Client: The target is a DUF2922 domain-containing protein from unclassified Caudoviricetes: MAKRVTVDYKNGETRHFEAEETSDIENAVMGLCDTIMFPLTNGTMQVIYIPNTIGINFEPEEIEVYGDGETE

The starting design is an antibody Fv: VH: EVQLVESGGGLVQPGRSLRLSCTASGFILSAHNMDWVRQAPGKGLEWVAEILGKTNGHHTEYAESVKGRFTISRDDSKSIVYLQMNSLRTEDTALYYCTRELYIKRNGQLLLVMDVWGKGTTVTVSS VL: DIQMTQSPSSVSASVGDRVTITCRASQSIREYVNWYQQKPGKAPKLLIYKASNLYSGVPSRFSGSGSGTDFTLTISSLQPEDFASYFCQQLLKLPWTFGGGTKVEME

This is the structural model for those sequences.
Amino acid sequence: MAKRVTVDYKNGETRHFEAEETSDIENAVMGLCDTIMFPLTNGTMQVIYIPNTIGINFEPEEIEVYGDGETE
Amino acid sequence: EVQLVESGGGLVQPGRSLRLSCTASGFILSAHNMDWVRQAPGKGLEWVAEILGKTNGHHTEYAESVKGRFTISRDDSKSIVYLQMNSLRTEDTALYYCTRELYIKRNGQLLLVMDVWGKGTTVTVSS
Amino acid sequence: DIQMTQSPSSVSASVGDRVTITCRASQSIREYVNWYQQKPGKAPKLLIYKASNLYSGVPSRFSGSGSGTDFTLTISSLQPEDFASYFCQQLLKLPWTFGGGTKVEME
Repeated sequence: MAKRVTVDYKNGETRHFEAEETSDIENAVMGLCDTIMFPLTNGTMQVIYIPNTIGINFEPEEIEVYGDGETE
Repeated sequence: EVQLVESGGGLVQPGRSLRLSCTASGFILSAHNMDWVRQAPGKGLEWVAEILGKTNGHHTEYAESVKGRFTISRDDSKSIVYLQMNSLRTEDTALYYCTRELYIKRNGQLLLVMDVWGKGTTVTVSS
Repeated sequence: DIQMTQSPSSVSASVGDRVTITCRASQSIREYVNWYQQKPGKAPKLLIYKASNLYSGVPSRFSGSGSGTDFTLTISSLQPEDFASYFCQQLLKLPWTFGGGTKVEME
């Protein structure tokens, strides 16, 4: 069951990933694990280094909401 | 009781050096990124430096105004973060806070905050 | 660098009043804004993170709203312990930057 993962970085960049599953991300223990890993739909593993991020969304925000910025 | 206590502030002349310490208690320091933030008299807050937590290398970042003069470092075995301040200038006069970064997990998100701050230590640079 | 412009710089209010404080970012910061409370001689305390989320232990009279460039902190019914300074912080990208602060004082 594929899910979109959005990662926002401290340099202002955002990356989007199509994850095969996100259960390990959702179970990550904050402060005890520097990295999270999840399988992509293309069969590879993605690794994210948490200390470089400002936020990670496993249920992506509506970043494509009609392009007018009316979200939430 | 998570607590951060800054020390090492004082009165120094321009061009001199000073080392600030931030002693952490009530949590595992190595698990956290840490920052220094300062506030000059009558001014707003200014971020100074960041040091990343538990990984090889402890990557650091600096505000442009202090780059090359200040060095952030940490000794996780002692639960202390340091700010070495060299070539001090009068504009470095400020109350210096250390603060802890934390990632909050909520409803499918991990979000960065600065959740714990110390009370600060005062650095005065004047002739 | 992203500038945060906070207003008002001070407000005089009475217990029970509704107090509204605003921050404006010089460019879109999406929802990456946090709000803090600070009393003289004390450490800053986190109130609100990512524009609208109430930090653990913070009374529900505090709320935050906004996205893009315009953000608001609201105290729905001011209490005696709420006389303090408040400031916002953008966390979209380094260097982190802060609003100039708002002092809420007793009328």

How does it sit?

Consultant: The HC CDR3 loop pairs backbone to backbone with target Ile54, Ile56 and Phe58. Target Lys10 forms salt bridges with HC Glu50 and Glu101, while LC Arg30 and Tyr32 hold target Asp8. HC and LC mark the binder's heavy and light chains, each numbered sequentially. All structures and outcomes here are computed, without experimental confirmation.

Client: What's the effect of HC Y103L on binding?

Consultant: Neutral, as predicted. HC Tyr103 hydrogen-bonds to the backbone of target Ile50, Pro51 and Thr53. Leucine gives up those bonds but still rests against Ile50 and adds target Met30, which may compensate. The start remains the working design.

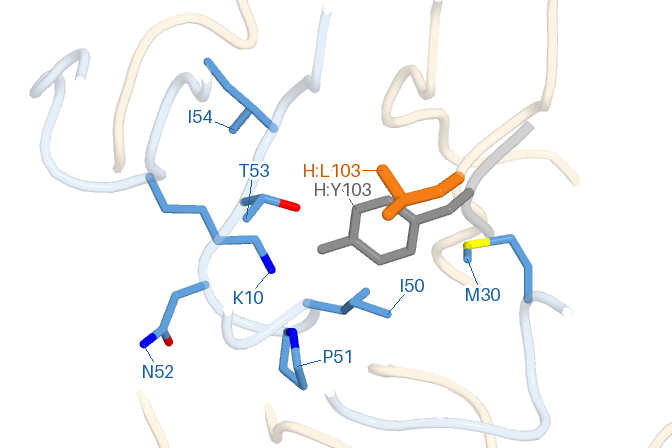
HC Y103L, with the old side chain gray, the new one orange, and target residues including Met30, Ile50 and Thr53 blue. Dashes in these pictures mark polar contacts in a single prediction; the text goes by what most predictions agree on, which may be fewer bonds.

Client: How would HC Q109N change the interaction?

Consultant: It is predicted to weaken it. The shorter amide stays against target Asn57 and gains a hydrogen bond there, but HC Gly108 loses its backbone bond to target Phe58. Keeping that pairing seems to matter more.

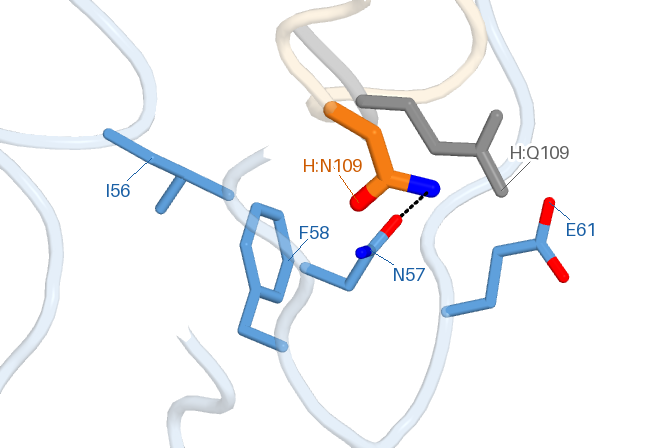
HC Q109N near target Asn57 and Phe58, with the old binder laid onto the new pose.

Client: With HC L110F, would the complex be more or less stable?

Consultant: Less stable, as modelled. Phenylalanine keeps leucine's contacts with target Ile56 and reaches Phe58, while HC Tyr103 loses its bond to target Pro51. The ring may unsettle the loop, though the contacts don't establish that.

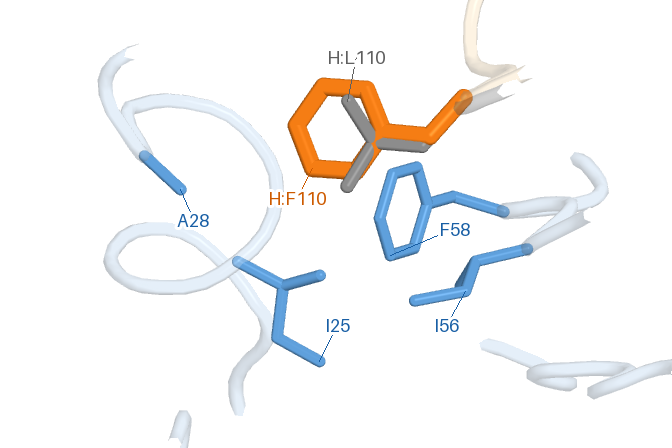
HC L110F beside target Ile56 and Phe58.

Client: How should HC L52I + HC G108V + HC L110Q + LC R30S rank against the working design?

Consultant: Far below it in predicted binding. The original residues touch target Tyr49, Pro51, Phe58, Ile56 and Asp8. The variant has no reliable placement, and no single swap can be blamed.

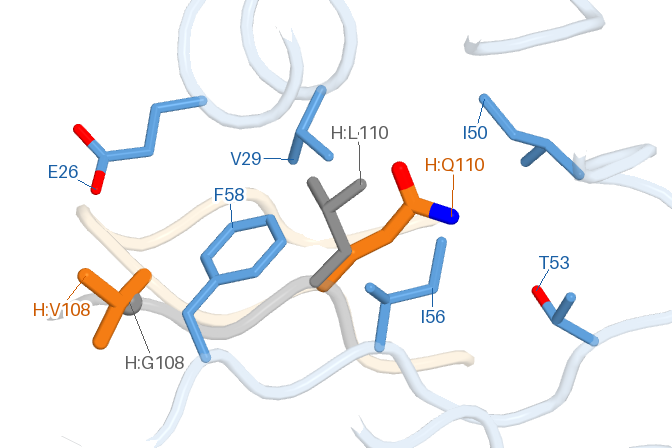
HC L110Q + HC G108V, with target Ile50, Ile56 and Phe58.

Client: Suppose someone swaps in HC E101N. Is that an upgrade?

Consultant: No, a large predicted downgrade, leaving the pose uncertain. Neutral asparagine cannot replace glutamate's salt bridge to target Lys10, which suggests that this charge anchors the interface.

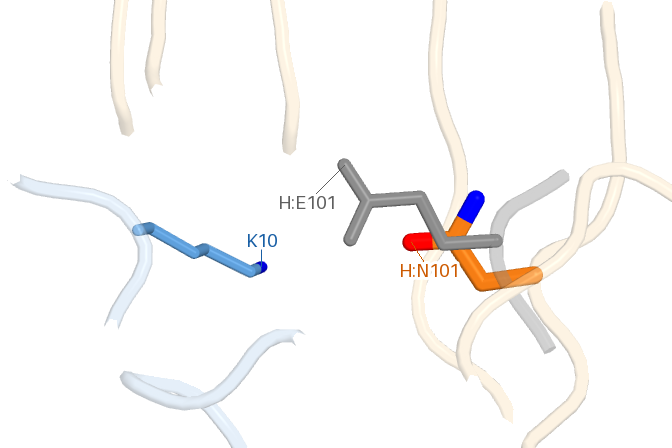
HC E101N with target Lys10.

Client: What's the effect of HC N33S?

Consultant: Strongly positive in the prediction, so it enters the working design. Asparagine bonds to the backbone of target Pro51, whereas serine only grazes that residue. Meanwhile HC Thr55 gains a hydrogen bond to target Asp34, and HC Asn56 meets target Tyr49. The smaller side chain may let the neighbouring loop settle closer.

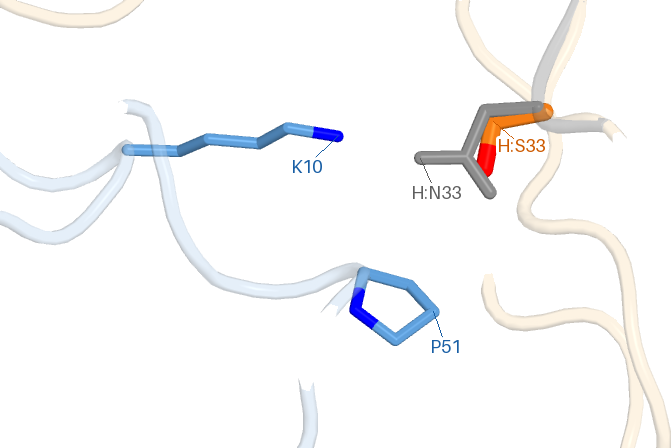
HC N33S near target Lys10 and Pro51, with the old binder laid onto the new pose.

Client: How would HC K105Y change the interaction?

Consultant: It is expected to change little, so lysine stays. Both side chains lie against target Val29, and tyrosine's added contact with target Phe58 brings no evident benefit.

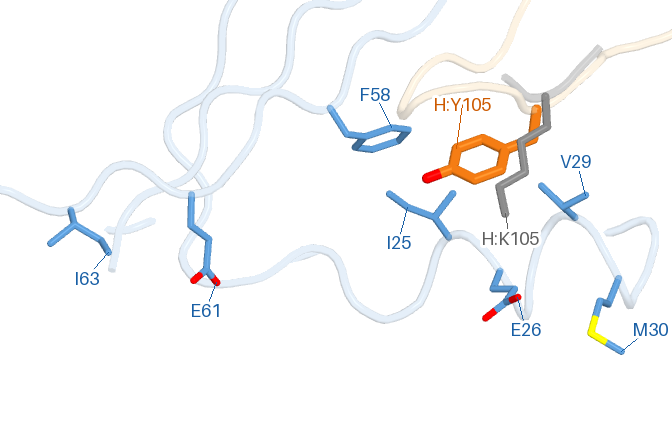
HC K105Y near target Val29 and Phe58.

Client: If HC L112T goes in, is the complex more or less stable?

Consultant: Much less stable, by prediction. Threonine keeps the backbone pairing and contact with target Ile54 and adds a bond to the backbone of target Thr53. However, HC Tyr103 loses its bonds to target Ile50 and Thr53, and HC Asn56 leaves target Tyr49. A small polar residue may compete with the tyrosine while filling leucine's space poorly.

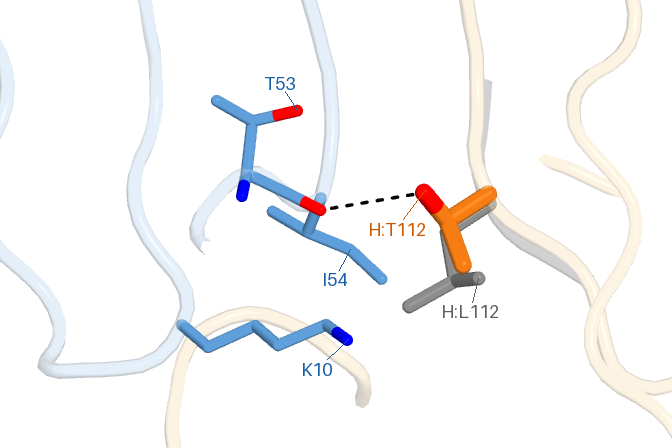
HC L112T beside target Thr53 and Ile54.

Client: Where does HC L112Y + LC R30F + LC Y32A + LC L94H rank?

Consultant: Far below the working design in computed binding, with no dependable pose. The replaced residues hold target Ile54, Asp8 and Lys10. Removing both partners of Asp8 is plausibly costly, but this trial cannot separate the causes.

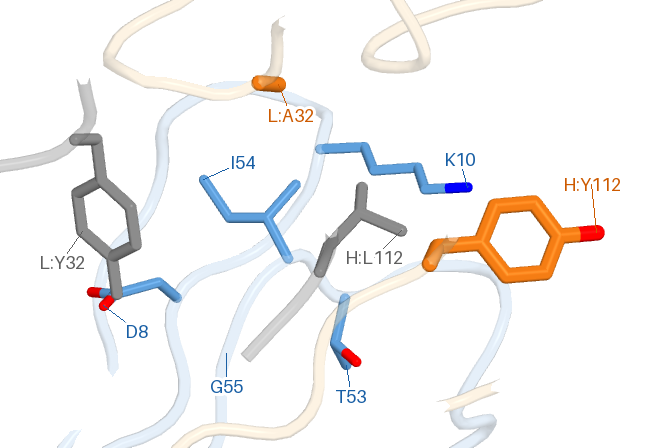
HC L112Y + LC Y32A, with target Asp8, Lys10 and Ile54.

Client: Would HC K105I + HC G108Y + HC L110F + LC Y32M be an upgrade?

Consultant: No, a predicted downgrade. HC Ile105 still touches target Val29, HC Tyr108 spreads over target Phe58, Glu59 and Pro60, and HC Phe110 reaches target Ile25 and Phe58. But LC Met32 keeps only target Ile54, abandoning Asp8. That loss, or the phenylalanine already unfavorable alone, may outweigh the added packing.

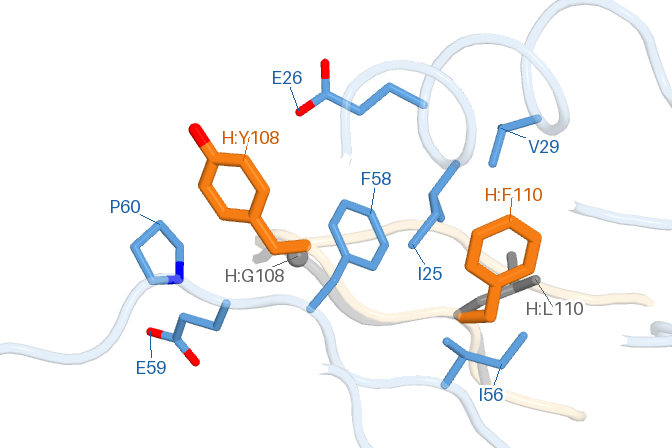
HC L110F + HC G108Y near target Ile56, Phe58 and Pro60.

Client: What does LC L92R do for binding?

Consultant: Positive, as modelled, and it is carried forward. Leucine only skims the target, while arginine hydrogen-bonds to target Thr14 and the backbone of Gly12. Its length and donor groups seem to suit this polar edge. Elsewhere, HC Ala31 gains contact with target Gly31.

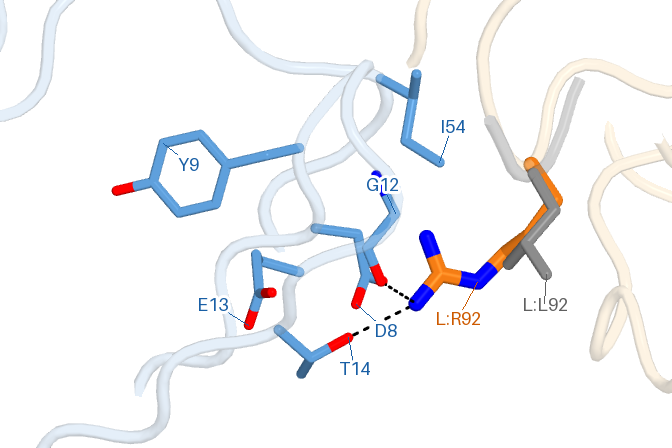
LC L92R beside target Gly12 and Thr14.

Client: How would HC E50Q + HC T55Y + HC Y103N + LC R30Y change the interaction?

Consultant: It is predicted to weaken it greatly. HC Gln50 reduces a salt bridge with target Lys10 to a hydrogen bond, and LC Tyr30 forfeits the bridge to target Asp8. HC Tyr55 loses threonine's bonds to target Asp34 and Tyr49, and HC Asn103 loses tyrosine's to the target backbone. Any of these could contribute.

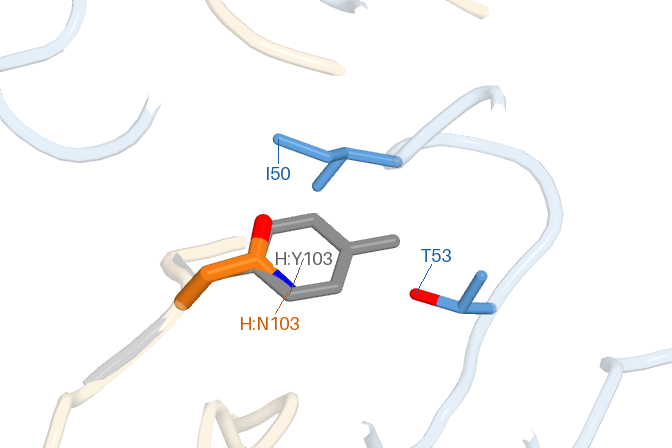
HC Y103N near target Ile50 and Thr53, with the old binder laid onto the new pose.

Client: Would LC Y32R make the complex more or less stable?

Consultant: Less stable in the prediction. Arginine makes a salt bridge with target Asp8 and still touches Ile54, but tyrosine's packing on target Asp8 and Gly55 disappears, as do bonds from HC Gln109 and LC Lys50 to target Asn57. The flat ring apparently serves better than another charge.

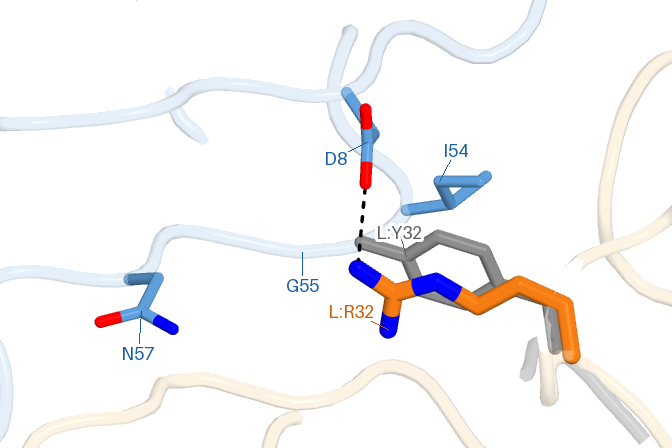
LC Y32R with target Asp8, Ile54, Gly55 and Asn57.

Client: How should HC A31V + HC K54G + HC L102N + HC G108Y rank?

Consultant: Above the working design in predicted binding, so all four are kept. HC Val31 extends alanine's contact with target Gly31 to Leu32. HC Tyr108 retains glycine's backbone bond and covers target Phe58, Glu59 and Pro60. HC positions 54 and 102 have little target contact before or after. The added packing may explain the gain, though no swap is isolated.

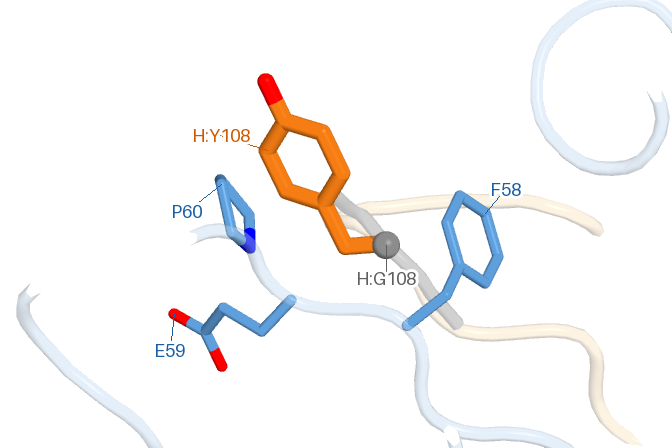
HC G108Y beside target Phe58, Glu59 and Pro60.

Client: Suppose HC L52A + HC Y103I + HC Y108A + LC R30E goes in. An upgrade?

Consultant: No, a downgrade, as computed. HC Ala52 scarcely reaches target Pro51, HC Ile103 cannot make tyrosine's hydrogen bonds, and HC Ala108 uncovers target Glu59 and Pro60. LC Glu30 puts a negative charge beside target Asp8, probably turning attraction into repulsion. Their separate costs are unknown.

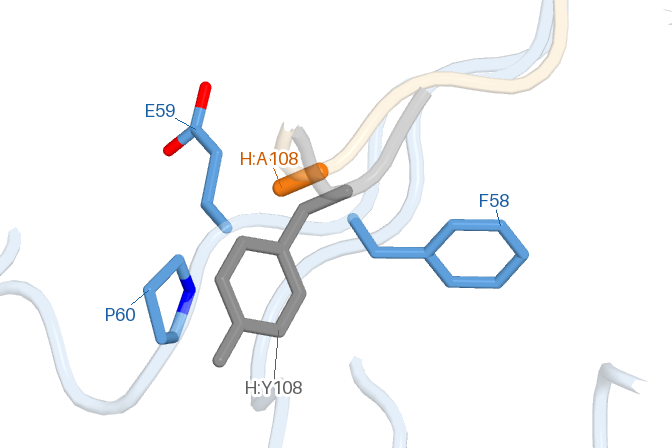
HC Y108A beside target Phe58, Glu59 and Pro60.

Client: What's the effect of LC L91M?

Consultant: Neutral, by prediction. Either side chain merely brushes target Ile54, so there seems little to gain, and leucine stays.

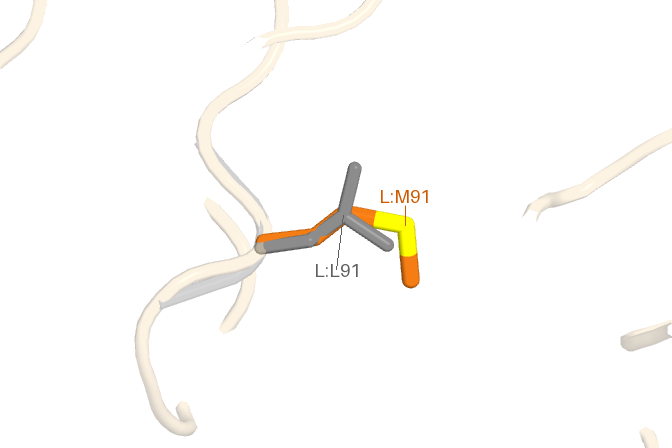
LC L91M, with no target residue close enough to be drawn.

Client: Which design ranks best overall?

Consultant: The one carrying HC A31V + HC N33S + HC K54G + HC L102N + HC G108Y + LC L92R. Its predicted binding is far better than the start's, and its interface is confidently modelled: VH: EVQLVESGGGLVQPGRSLRLSCTASGFILSVHSMDWVRQAPGKGLEWVAEILGGTNGHHTEYAESVKGRFTISRDDSKSIVYLQMNSLRTEDTALYYCTRENYIKRNYQLLLVMDVWGKGTTVTVSS VL: DIQMTQSPSSVSASVGDRVTITCRASQSIREYVNWYQQKPGKAPKLLIYKASNLYSGVPSRFSGSGSGTDFTLTISSLQPEDFASYFCQQLRKLPWTFGGGTKVEME

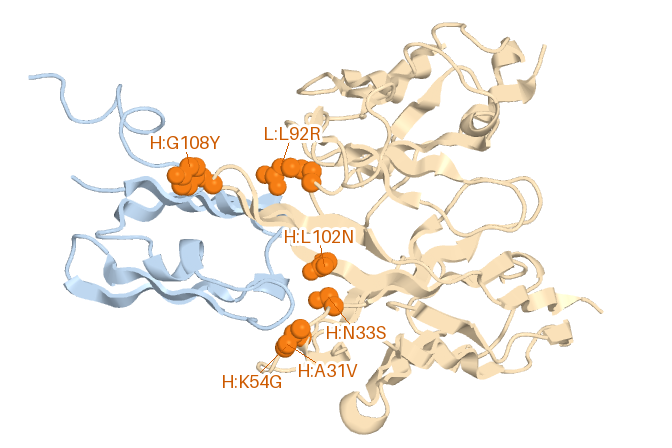
The final complex, with the target pale blue, the binder pale orange, and side chains that differ from the start as orange spheres.

Client: What does this target want from a binder?

Consultant: The predictions favor acidic side chains at HC 50 and 101 around target Lys10, flanked by LC Leu94 and Trp96, with LC Arg30 and Tyr32 facing target Asp8. They favor intact backbone pairing from target Ile54 to Phe58, with leucines at HC 110 and 112. Around that core, they prefer a small serine at HC 33, a long hydrogen-bond donor at LC 92 and, on evidence from combined swaps only, HC Val31 and Tyr108. HC 103 tolerates leucine, and HC 105 tyrosine.

They argue against removing the salt bridges, shortening HC Gln109, putting phenylalanine at HC 110 or threonine at HC 112, and giving up the ring at LC 32. An extra contact does not reliably help when existing ones are lost.